A phenylalanine sits near the end of a helix in the target, a core-binding (CB) domain-containing protein, just before the chain runs into a loop. Around its ring lie aliphatic side chains, tyrosines and acidic residues, and this mixed surface is the site addressed by a nanobody (VHH). All structures and binding effects described here are computed, and none has been measured.

Target sequence: MNLEMIEQEIASTFDTYEISVEKRIRYISGMKHFAEYLHKNNLELDEVEESVIQDYTNELKSYGYPDLFINNNLKAVRKYFSYPKNHLNF

Starting nanobody: QVQLVESGGGLVQPGGSLRLSCAASRSTSKILEMGWYRQAPGKERESVASHSFLGEIKYADSVKGRFTISRDNAKNTVYLQMNSLKPEDTAVYYCTTFGLRTRELSWGQGTQVTVSS

Here is the predicted structure of the unmutated complex.
Amino acid sequence: MNLEMIEQEIASTFDTYEISVEKRIRYISGMKHFAEYLHKNNLELDEVEESVIQDYTNELKSYGYPDLFINNNLKAVRKYFSYPKNHLNF
Amino acid sequence: QVQLVESGGGLVQPGGSLRLSCAASRSTSKILEMGWYRQAPGKERESVASHSFLGEIKYADSVKGRFTISRDNAKNTVYLQMNSLKPEDTAVYYCTTFGLRTRELSWGQGTQVTVSS
């Protein structure tokens, strides 16, 4: 799957979440940033593990990104790989 | 397409313990979240415990301190250790999964847990 298709999938996935418009925009942006990292490193979404997220974090630190930016992007990544909370209430 | 195989239910006295298991069939896609829901007679289904692929664990307040969820990612299997069981824990317990690509919940057939003296 090419990068454009993955980015569209990310946007459509977050559209199904019950989150604020502000959070949705930030999560889409943060997860697209992570998808570009995966593409650059020839990694698929199915290959993501905690070590991949740690390596991504270390790369962002090495480029000098502020902690706030890094933490926001990590929140987006972890939200993408989480279970929508609203299903818990049946 | 995930198939779920549940085991470990049964009849137990108050204060007893049971251990539920649920194995997911082989999948070409990563399973993000595995967990347990239950439905008692006359009540709506409720979430009991969940375990994400990245290690986040959640419990219903009613089971905190008594139930422990664990997960084996290599086997796509989730476990629920239920200790200090009470009559109000009586329910059908369902294993559930949420897949990375499908973005859909899957449920098992359920296993009956009955806590009665």
């Amino acid at each position: 799957m090419n990068l454009e298709m993955i980015e569209q999938e990310i946007a459509s996935t977050f559209d199904t979440y019950e989150i604020s418009v502000e959070k949705r925009i930030r999560y889409i942006s943060g997860m697209k940033h992570f998808a570009e990292y995966l593409h650059k490193n020839n990694l698929e979404l199915d290959e993501v593990e905690e070590s991949v997220i740690q390596d991504y974090t270390n790369e962002l630190k090495s480029y000098g990104y502020p902690d706030l930016f890094i933490n926001n992007n990590l929140k987006a990544v972890r939200k993408y790989f989480s279970y929508p909370k609203n299903h818990l209430n049946f | 397409q995930v198939q779920l195989v549940e085991s470990g239910g049964g009849l137990v006295q108050p204060g007893g313990s049971l251990r539920l298991s649920c194995a997911a069939s082989r999948s070409t896609s990563k399973i993000l979240e595995m967990g347990w829901y239950r439905q008692a007679p006359g009540k709506e289904r409720e979430s009991v415990a969940s375990h994400s692929f990245l290690g986040e664990i959640k419990y219903a307040d009613s089971v905190k301190g008594r139930f422990t969820i664990s997960r084996d990612n290599a086997k796509n299997t989730v476990y629920l250790q239920m200790n200090s069981l009470k009559p109000e824990d009586t329910a059908v317990y369902y294993c559930t999964t949420f897949g990375l690509r499908t973005r859909e919940l899957s449920w098992g057939q359920g296993t009956q847990v009955t806590v009665s003296s």

Numbering is sequential along each chain and follows no antibody scheme. At the outset, the binder's Leu32 in CDR1 and Leu100 in CDR3 rest against that phenylalanine, Phe81, while CDR2 meets the target's Glu49 and Ile53. Mutations are always in the binder, and each variant is compared with the baseline, the best design up to that point.

## Variant 1: F53V/Y59K

In CDR2, Phe53 lies against the target's Glu49, and Tyr59 has no lasting contact. With both mutations, the modelled interaction gets much stronger, and this becomes the baseline. Val53 meets the target's Phe81, while Lys59 only grazes Phe90. The binder's Leu54 gains contacts with Glu49, Val77 and Arg78, although its Leu100 leaves Phe81. A smaller neighbour may let Leu54 settle in, but neither mutation is tested alone.

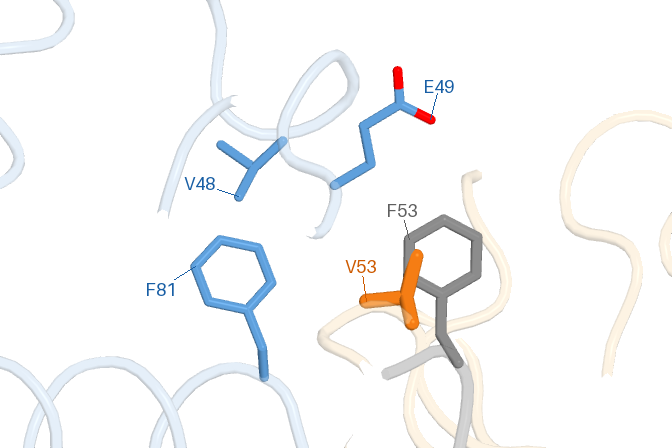
F53V beside the target's Val48, Glu49 and Phe81, with the old side chain in gray, the new one in orange and target residues in blue. Only one of the repeated predictions is pictured each time, with dashes for its possible hydrogen bonds; the text follows the consensus of the predictions, so the two can differ.

## Variant 2: S50Y/L54M

Ser50 in CDR2 brushes the target's His87 and Phe90, while Leu54 nestles among Glu49, Ile53, Val77, Arg78 and Phe81. The variant is predicted to bind far more weakly and is dropped. No reliable pose emerges. Flexible methionine may fill the leucine's place poorly, but the tyrosine could also be responsible.

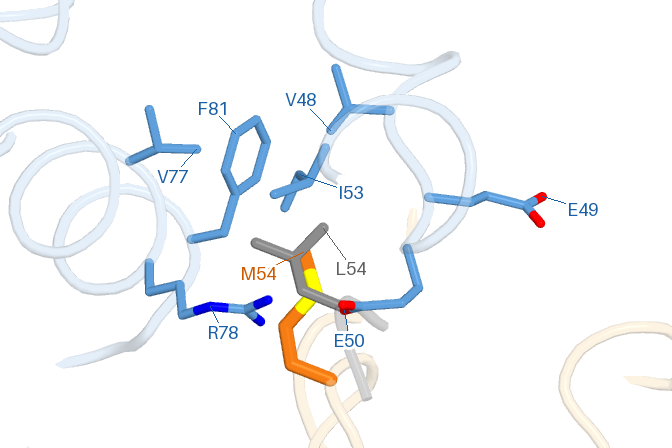
L54M among the target's Val48, Glu49, Glu50, Ile53, Val77, Arg78 and Phe81.

## Variant 3: L54Q

Leu54 alone changes, at the patch formed around the target's Ile53, Val77 and Phe81. Predicted affinity is much lower, so leucine stays. Gln54 only skims Glu50 and Arg78, and the binder's Glu33 loses its hydrogen bond to the Tyr83 backbone. New hydrogen bonds elsewhere do not compensate. A polar amide probably gains too little from this greasy patch to give up its water.

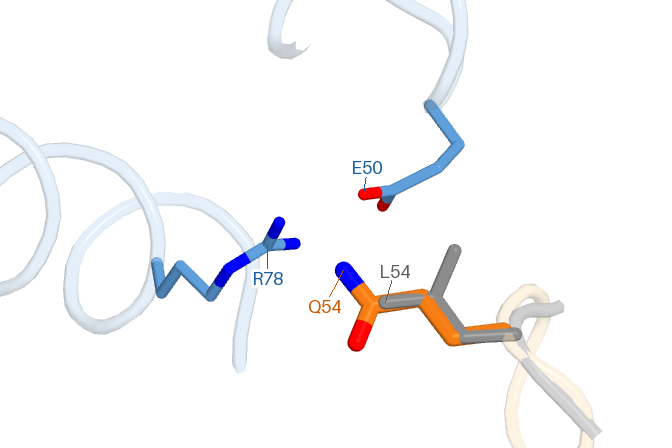
L54Q near the target's Glu50 and Arg78, with the old binder laid onto the new pose.

## Variant 4: L32V/R103L

Leu32 touches the target's Phe81. Arg103, in CDR3, lies along Thr13 and Tyr80 and hydrogen-bonds to Tyr17 and the Tyr80 backbone. The pair underperforms badly in silico and is discarded. The complex cannot be modelled with confidence. Leucine cannot make arginine's side-chain hydrogen bonds and valine has a shorter reach, so either loss could matter.

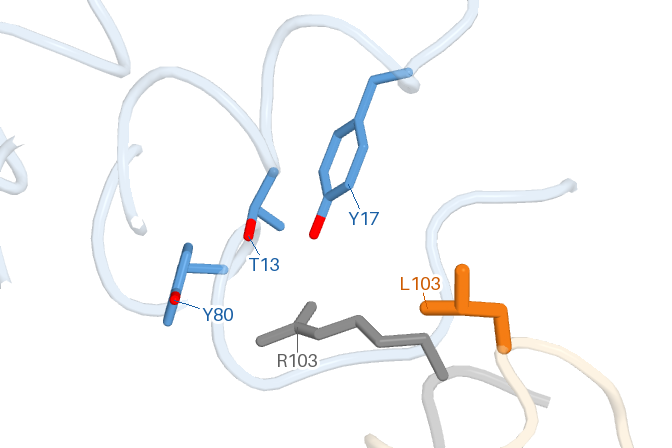
R103L with the target's Thr13, Tyr17 and Tyr80, the variant laid onto the earlier pose.

## Variant 5: K30T/S50T

Lys30 in CDR1 rests on the target's Asp46, and Ser50 lies at the fringe, by His87 and Phe90. The modelled interaction gets far weaker, leaving the baseline unchanged. No dependable pose is found. Removing a positive charge beside an acidic surface is a plausible cause, though not separable from the change at position 50.

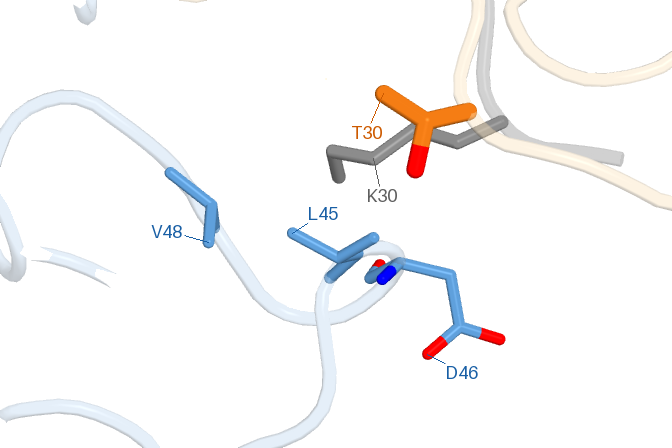
K30T with the target's Leu45, Asp46 and Val48, the variant laid onto the earlier pose.

## Variant 6: S50R

Ser50, with its faint contacts to the target's His87 and Phe90, is replaced on its own. Predicted affinity is essentially unchanged, and serine is retained. Arg50 merely brushes Tyr83, Lys85 and Asn86, while the binder's Lys58 leaves Phe90. The arginine seems to find room but no useful partner.

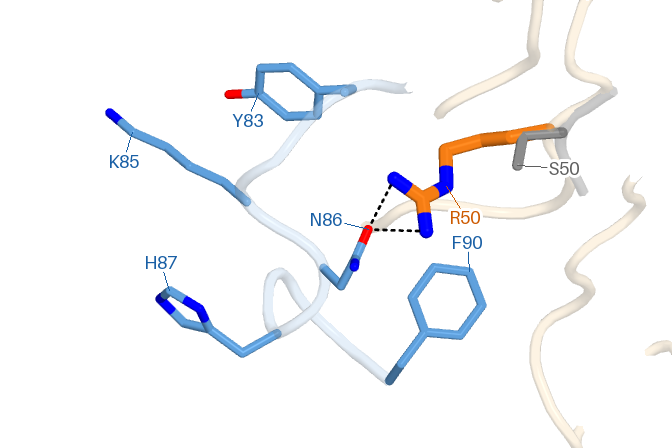
S50R near the target's Tyr83, Lys85, Asn86, His87 and Phe90.

## Variant 7: L54S/E56D

Leu54 occupies the hydrophobic patch beside the target's Phe81, and Glu56, also in CDR2, just reaches Arg78. This variant is predicted to bind much more weakly and is set aside. Its placement on the target is uncertain. Given the result with glutamine, small, polar Ser54 is the likelier cause, although Asp56 may contribute.

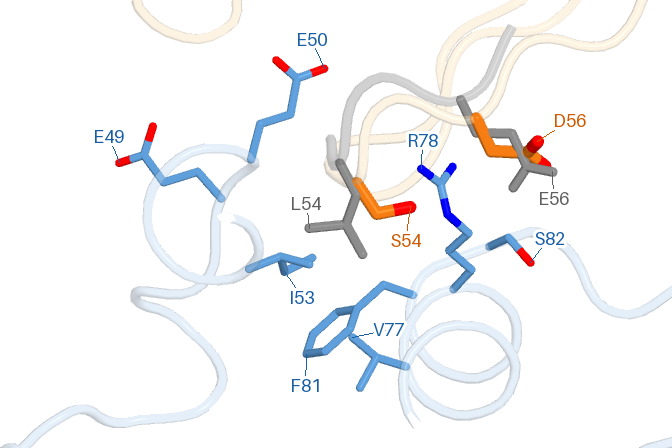
L54S/E56D with the target's Glu49, Glu50, Ile53, Val77, Arg78, Phe81 and Ser82.

## Variant 8: F98Y

Phe98 in CDR3 lies against the target's loop at Ser82, Tyr83 and Pro84. The variant outperforms the baseline in silico and replaces it. Tyr98 touches the same residues, so the contacts do not explain the gain. The added hydroxyl may suit a partly exposed position while the ring preserves the packing.

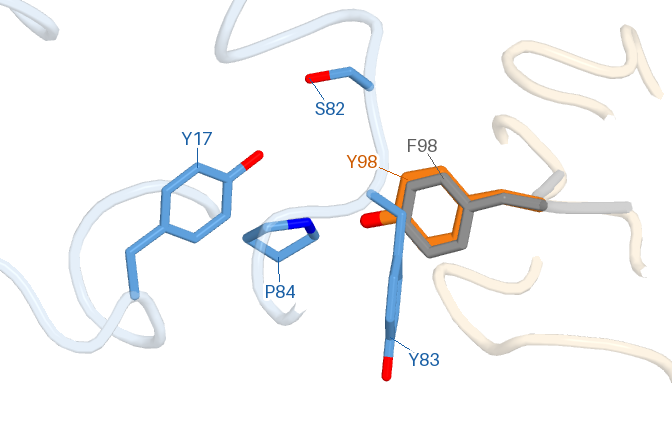
F98Y with the target's Tyr17, Ser82, Tyr83 and Pro84.

## Variant 9: L54F

An aromatic ring replaces Leu54, whose partners include the target's Ile53, Val77, Arg78 and Phe81. Predicted affinity is lower, and the mutation is not kept. The pose shifts: Phe54 retains Glu49, Ile53 and Phe81 but exchanges Val77 and Arg78 for Val48 and Glu50. Hydrophobicity alone appears insufficient, with leucine's compact, branched shape fitting better.

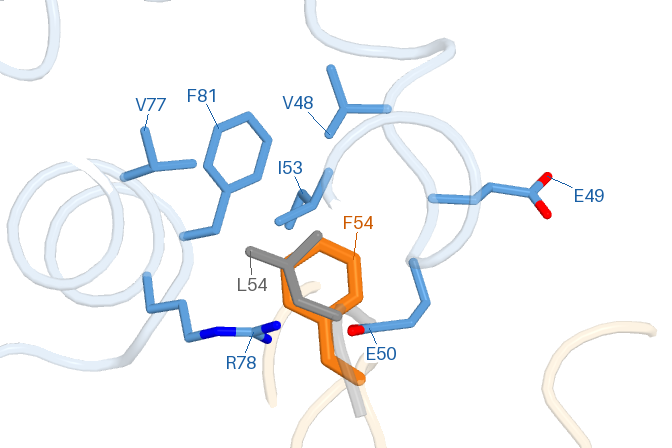
L54F among the target's Val48, Glu49, Glu50, Ile53, Val77, Arg78 and Phe81.

## Variant 10: V53N

In the current baseline, Val53 only lightly touches the target's Val48, Glu49, Glu50 and Phe81. The modelled interaction gets weaker, so valine remains. Asn53 hydrogen-bonds to the Val48 backbone, but the binder's Leu54 loses Val77. That contact is also absent with Phe53, suggesting that position 53 matters through how it seats its neighbour.

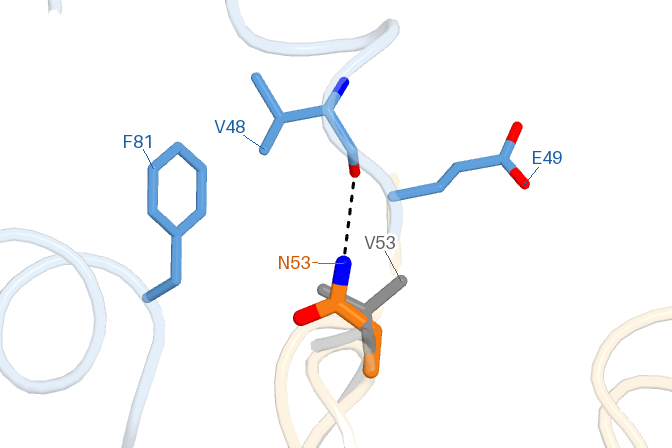
V53N beside the target's Val48, Glu49 and Phe81.

## Variant 11: R103M

Arg103 here lies against the target's Thr13 and Tyr80, hydrogen-bonding to both the side chain and backbone of the latter. With methionine, predicted affinity is far lower, and arginine is retained. No convincing pose remains. Methionine offers a long, flexible chain without hydrogen-bond donors, which points to the guanidinium group as the important part.

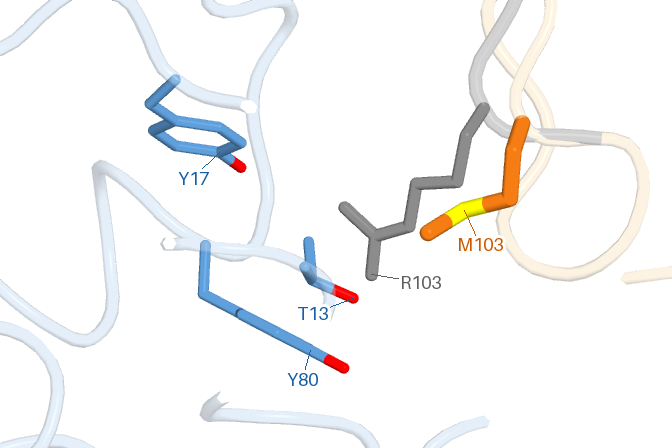
R103M with the target's Thr13, Tyr17 and Tyr80, the variant laid onto the earlier pose.

## Variant 12: Y98F/L105F

Tyr98 covers the target's Ser82, Tyr83 and Pro84, and Leu105, also in CDR3, touches Tyr83. The variant underperforms by a wide margin in silico and is dropped. In a shifted pose, Phe98 trades Ser82 for His87, and Phe105 adds Phe90. The binder's Lys30 loses a salt bridge with Glu49, and Leu54 leaves Val77. Undoing F98Y probably costs something, and the bulkier Phe105 may help displace the binder.

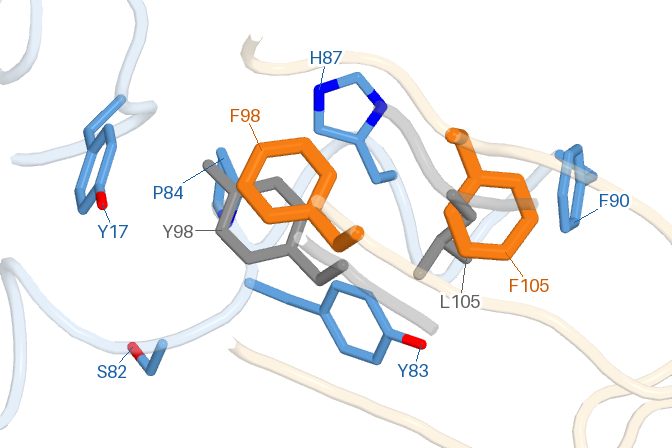
Y98F/L105F with the target's Tyr17, Ser82, Tyr83, Pro84, His87 and Phe90.

## Variant 13: Y98I/L105I

Tyr98 and Leu105, which share the target's Tyr83, both become isoleucine. The result is predicted to bind far more weakly and is not carried forward. Ile98 keeps only Tyr83, and Ile105 has no stable contact. As the pose moves, the binder's Glu33 loses its hydrogen bond to the Tyr83 backbone and Leu54 loses Val77. These side chains, branched close to the backbone, seem unable to cover the loop as their predecessors do.

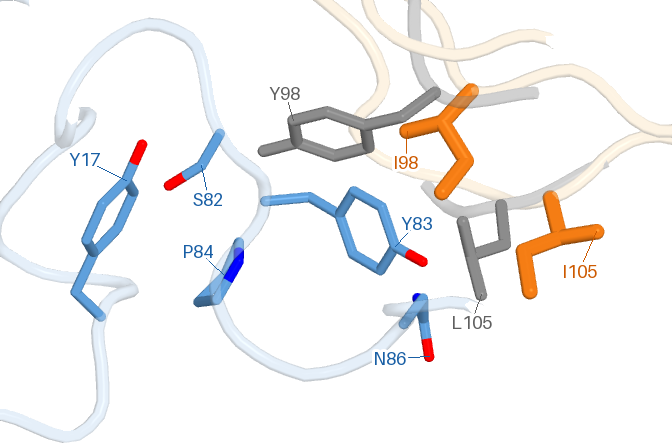
Y98I/L105I with the target's Tyr17, Ser82, Tyr83, Pro84 and Asn86.

## Variant 14: K58L/L100K

Lys58 in CDR2 contacts the target's Phe90, and Leu100 rests on Leu45 and Asp46. The modelled interaction gets much weaker, and the baseline stands. Leu58 still meets Phe90, but Lys100 lies against Tyr80 and forms no salt bridge with Asp46. The pose shifts, separating the binder's Leu54 from Val77 and Tyr98 from Ser82. Lost nonpolar packing at position 100 is a likely cause, though it is not isolated.

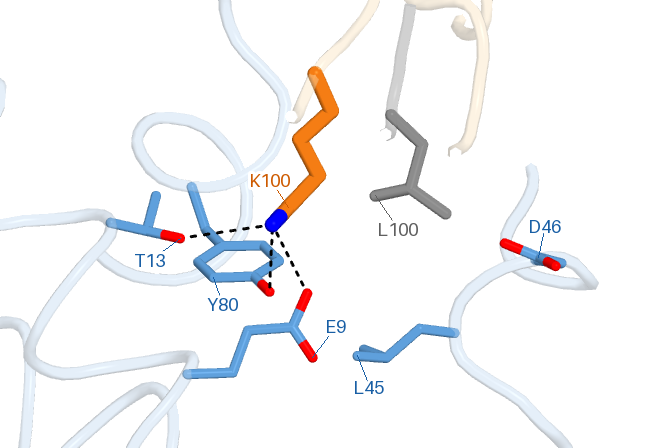
L100K with the target's Glu9, Thr13, Leu45, Asp46 and Tyr80.

## Variant 15: L32I/S52T

Leu32 sits against the target's Phe81, which Ser52 in CDR2 only grazes. The variant is predicted to bind more tightly and becomes the baseline. Ile32 keeps Phe81, and Thr52 lightly touches Phe81 and Ser82. The binder's Leu100 gains Tyr80 and Phe81, while Glu33 gives up its packing against Tyr83. Together, the mutations may refine the fit around the ring, but their shares are unknown.

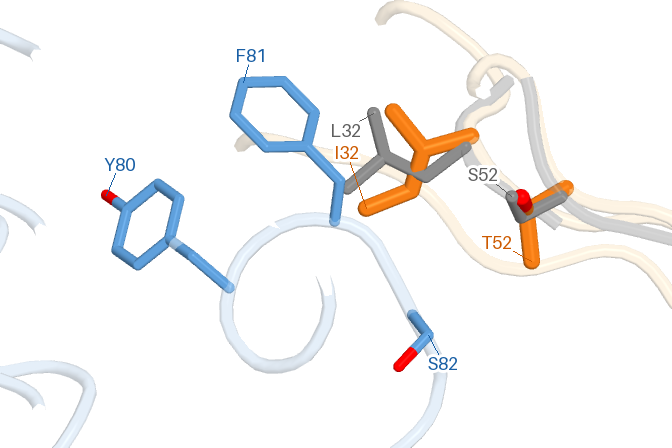
L32I/S52T beside the target's Tyr80, Phe81 and Ser82.

## Variant 16: E33A/R103W

Glu33 in CDR1 touches the target's Ser82 and hydrogen-bonds to the Tyr83 backbone. Arg103 lies along Thr13 and Tyr80, bonding to Tyr17 and the Tyr80 backbone. Predicted affinity is much lower, and both mutations are discarded. The model yields no trustworthy pose. Tryptophan is unlikely to reproduce arginine's hydrogen bonds, and alanine removes another polar group, so both may contribute.

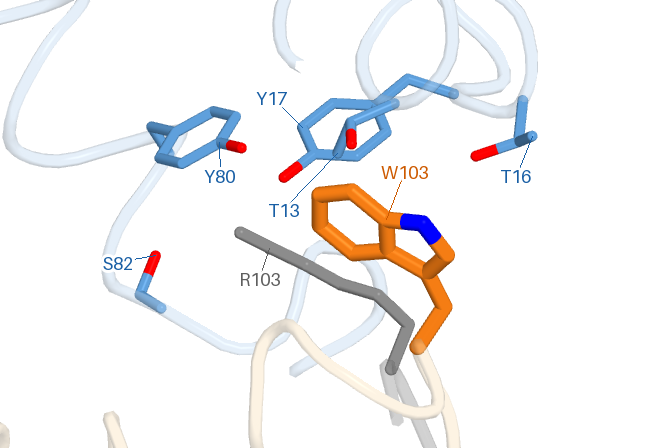
R103W with the target's Thr13, Thr16, Tyr17, Tyr80 and Ser82, the variant laid onto the earlier pose.

## The resulting design

The best design overall is variant 15, carrying L32I/S52T/F53V/Y59K/F98Y. Its interface is modelled with confidence, and it is predicted to bind far more tightly than the starting nanobody.

Final sequence: QVQLVESGGGLVQPGGSLRLSCAASRSTSKIIEMGWYRQAPGKERESVASHTVLGEIKKADSVKGRFTISRDNAKNTVYLQMNSLKPEDTAVYYCTTYGLRTRELSWGQGTQVTVSS

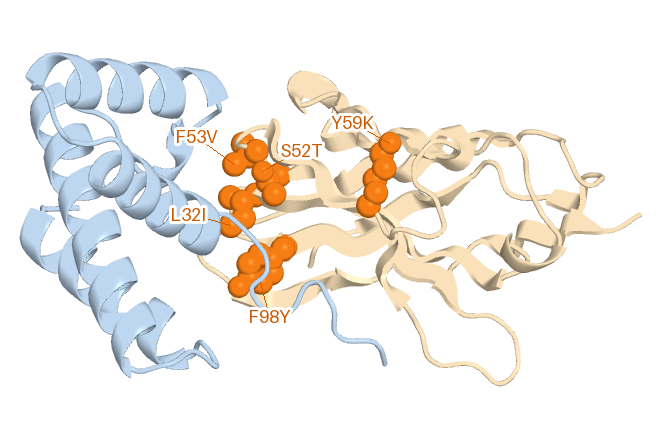
The final complex, with the target in pale blue, the binder in pale orange and side chains that differ from the start as orange spheres.

The predictions favor aliphatic side chains around the target's Phe81: Ile32, Leu100 and especially Leu54, which also reaches Ile53, Val77 and Arg78. Next door, compact Val53 is preferred to asparagine. Along the target's Ser82 to Pro84 loop, they favor tyrosine at position 98, accompanied by Leu105 and the hydrogen bond from Glu33.

The clearest polar preference is for Arg103, bonding to the target's Tyr17 and Tyr80. The binder's Lys30 beside Asp46 and its Arg101, in a salt bridge with Glu9, complement the acidic rim, although neither is tested alone.

The models argue against polar or aromatic residues at position 54, hydrophobic replacements for Arg103 and, less certainly, a charge at position 100. Added contacts at the edge, near the target's His87 and Phe90, do not appear to repay any loosening of the fit around Phe81 and Val77.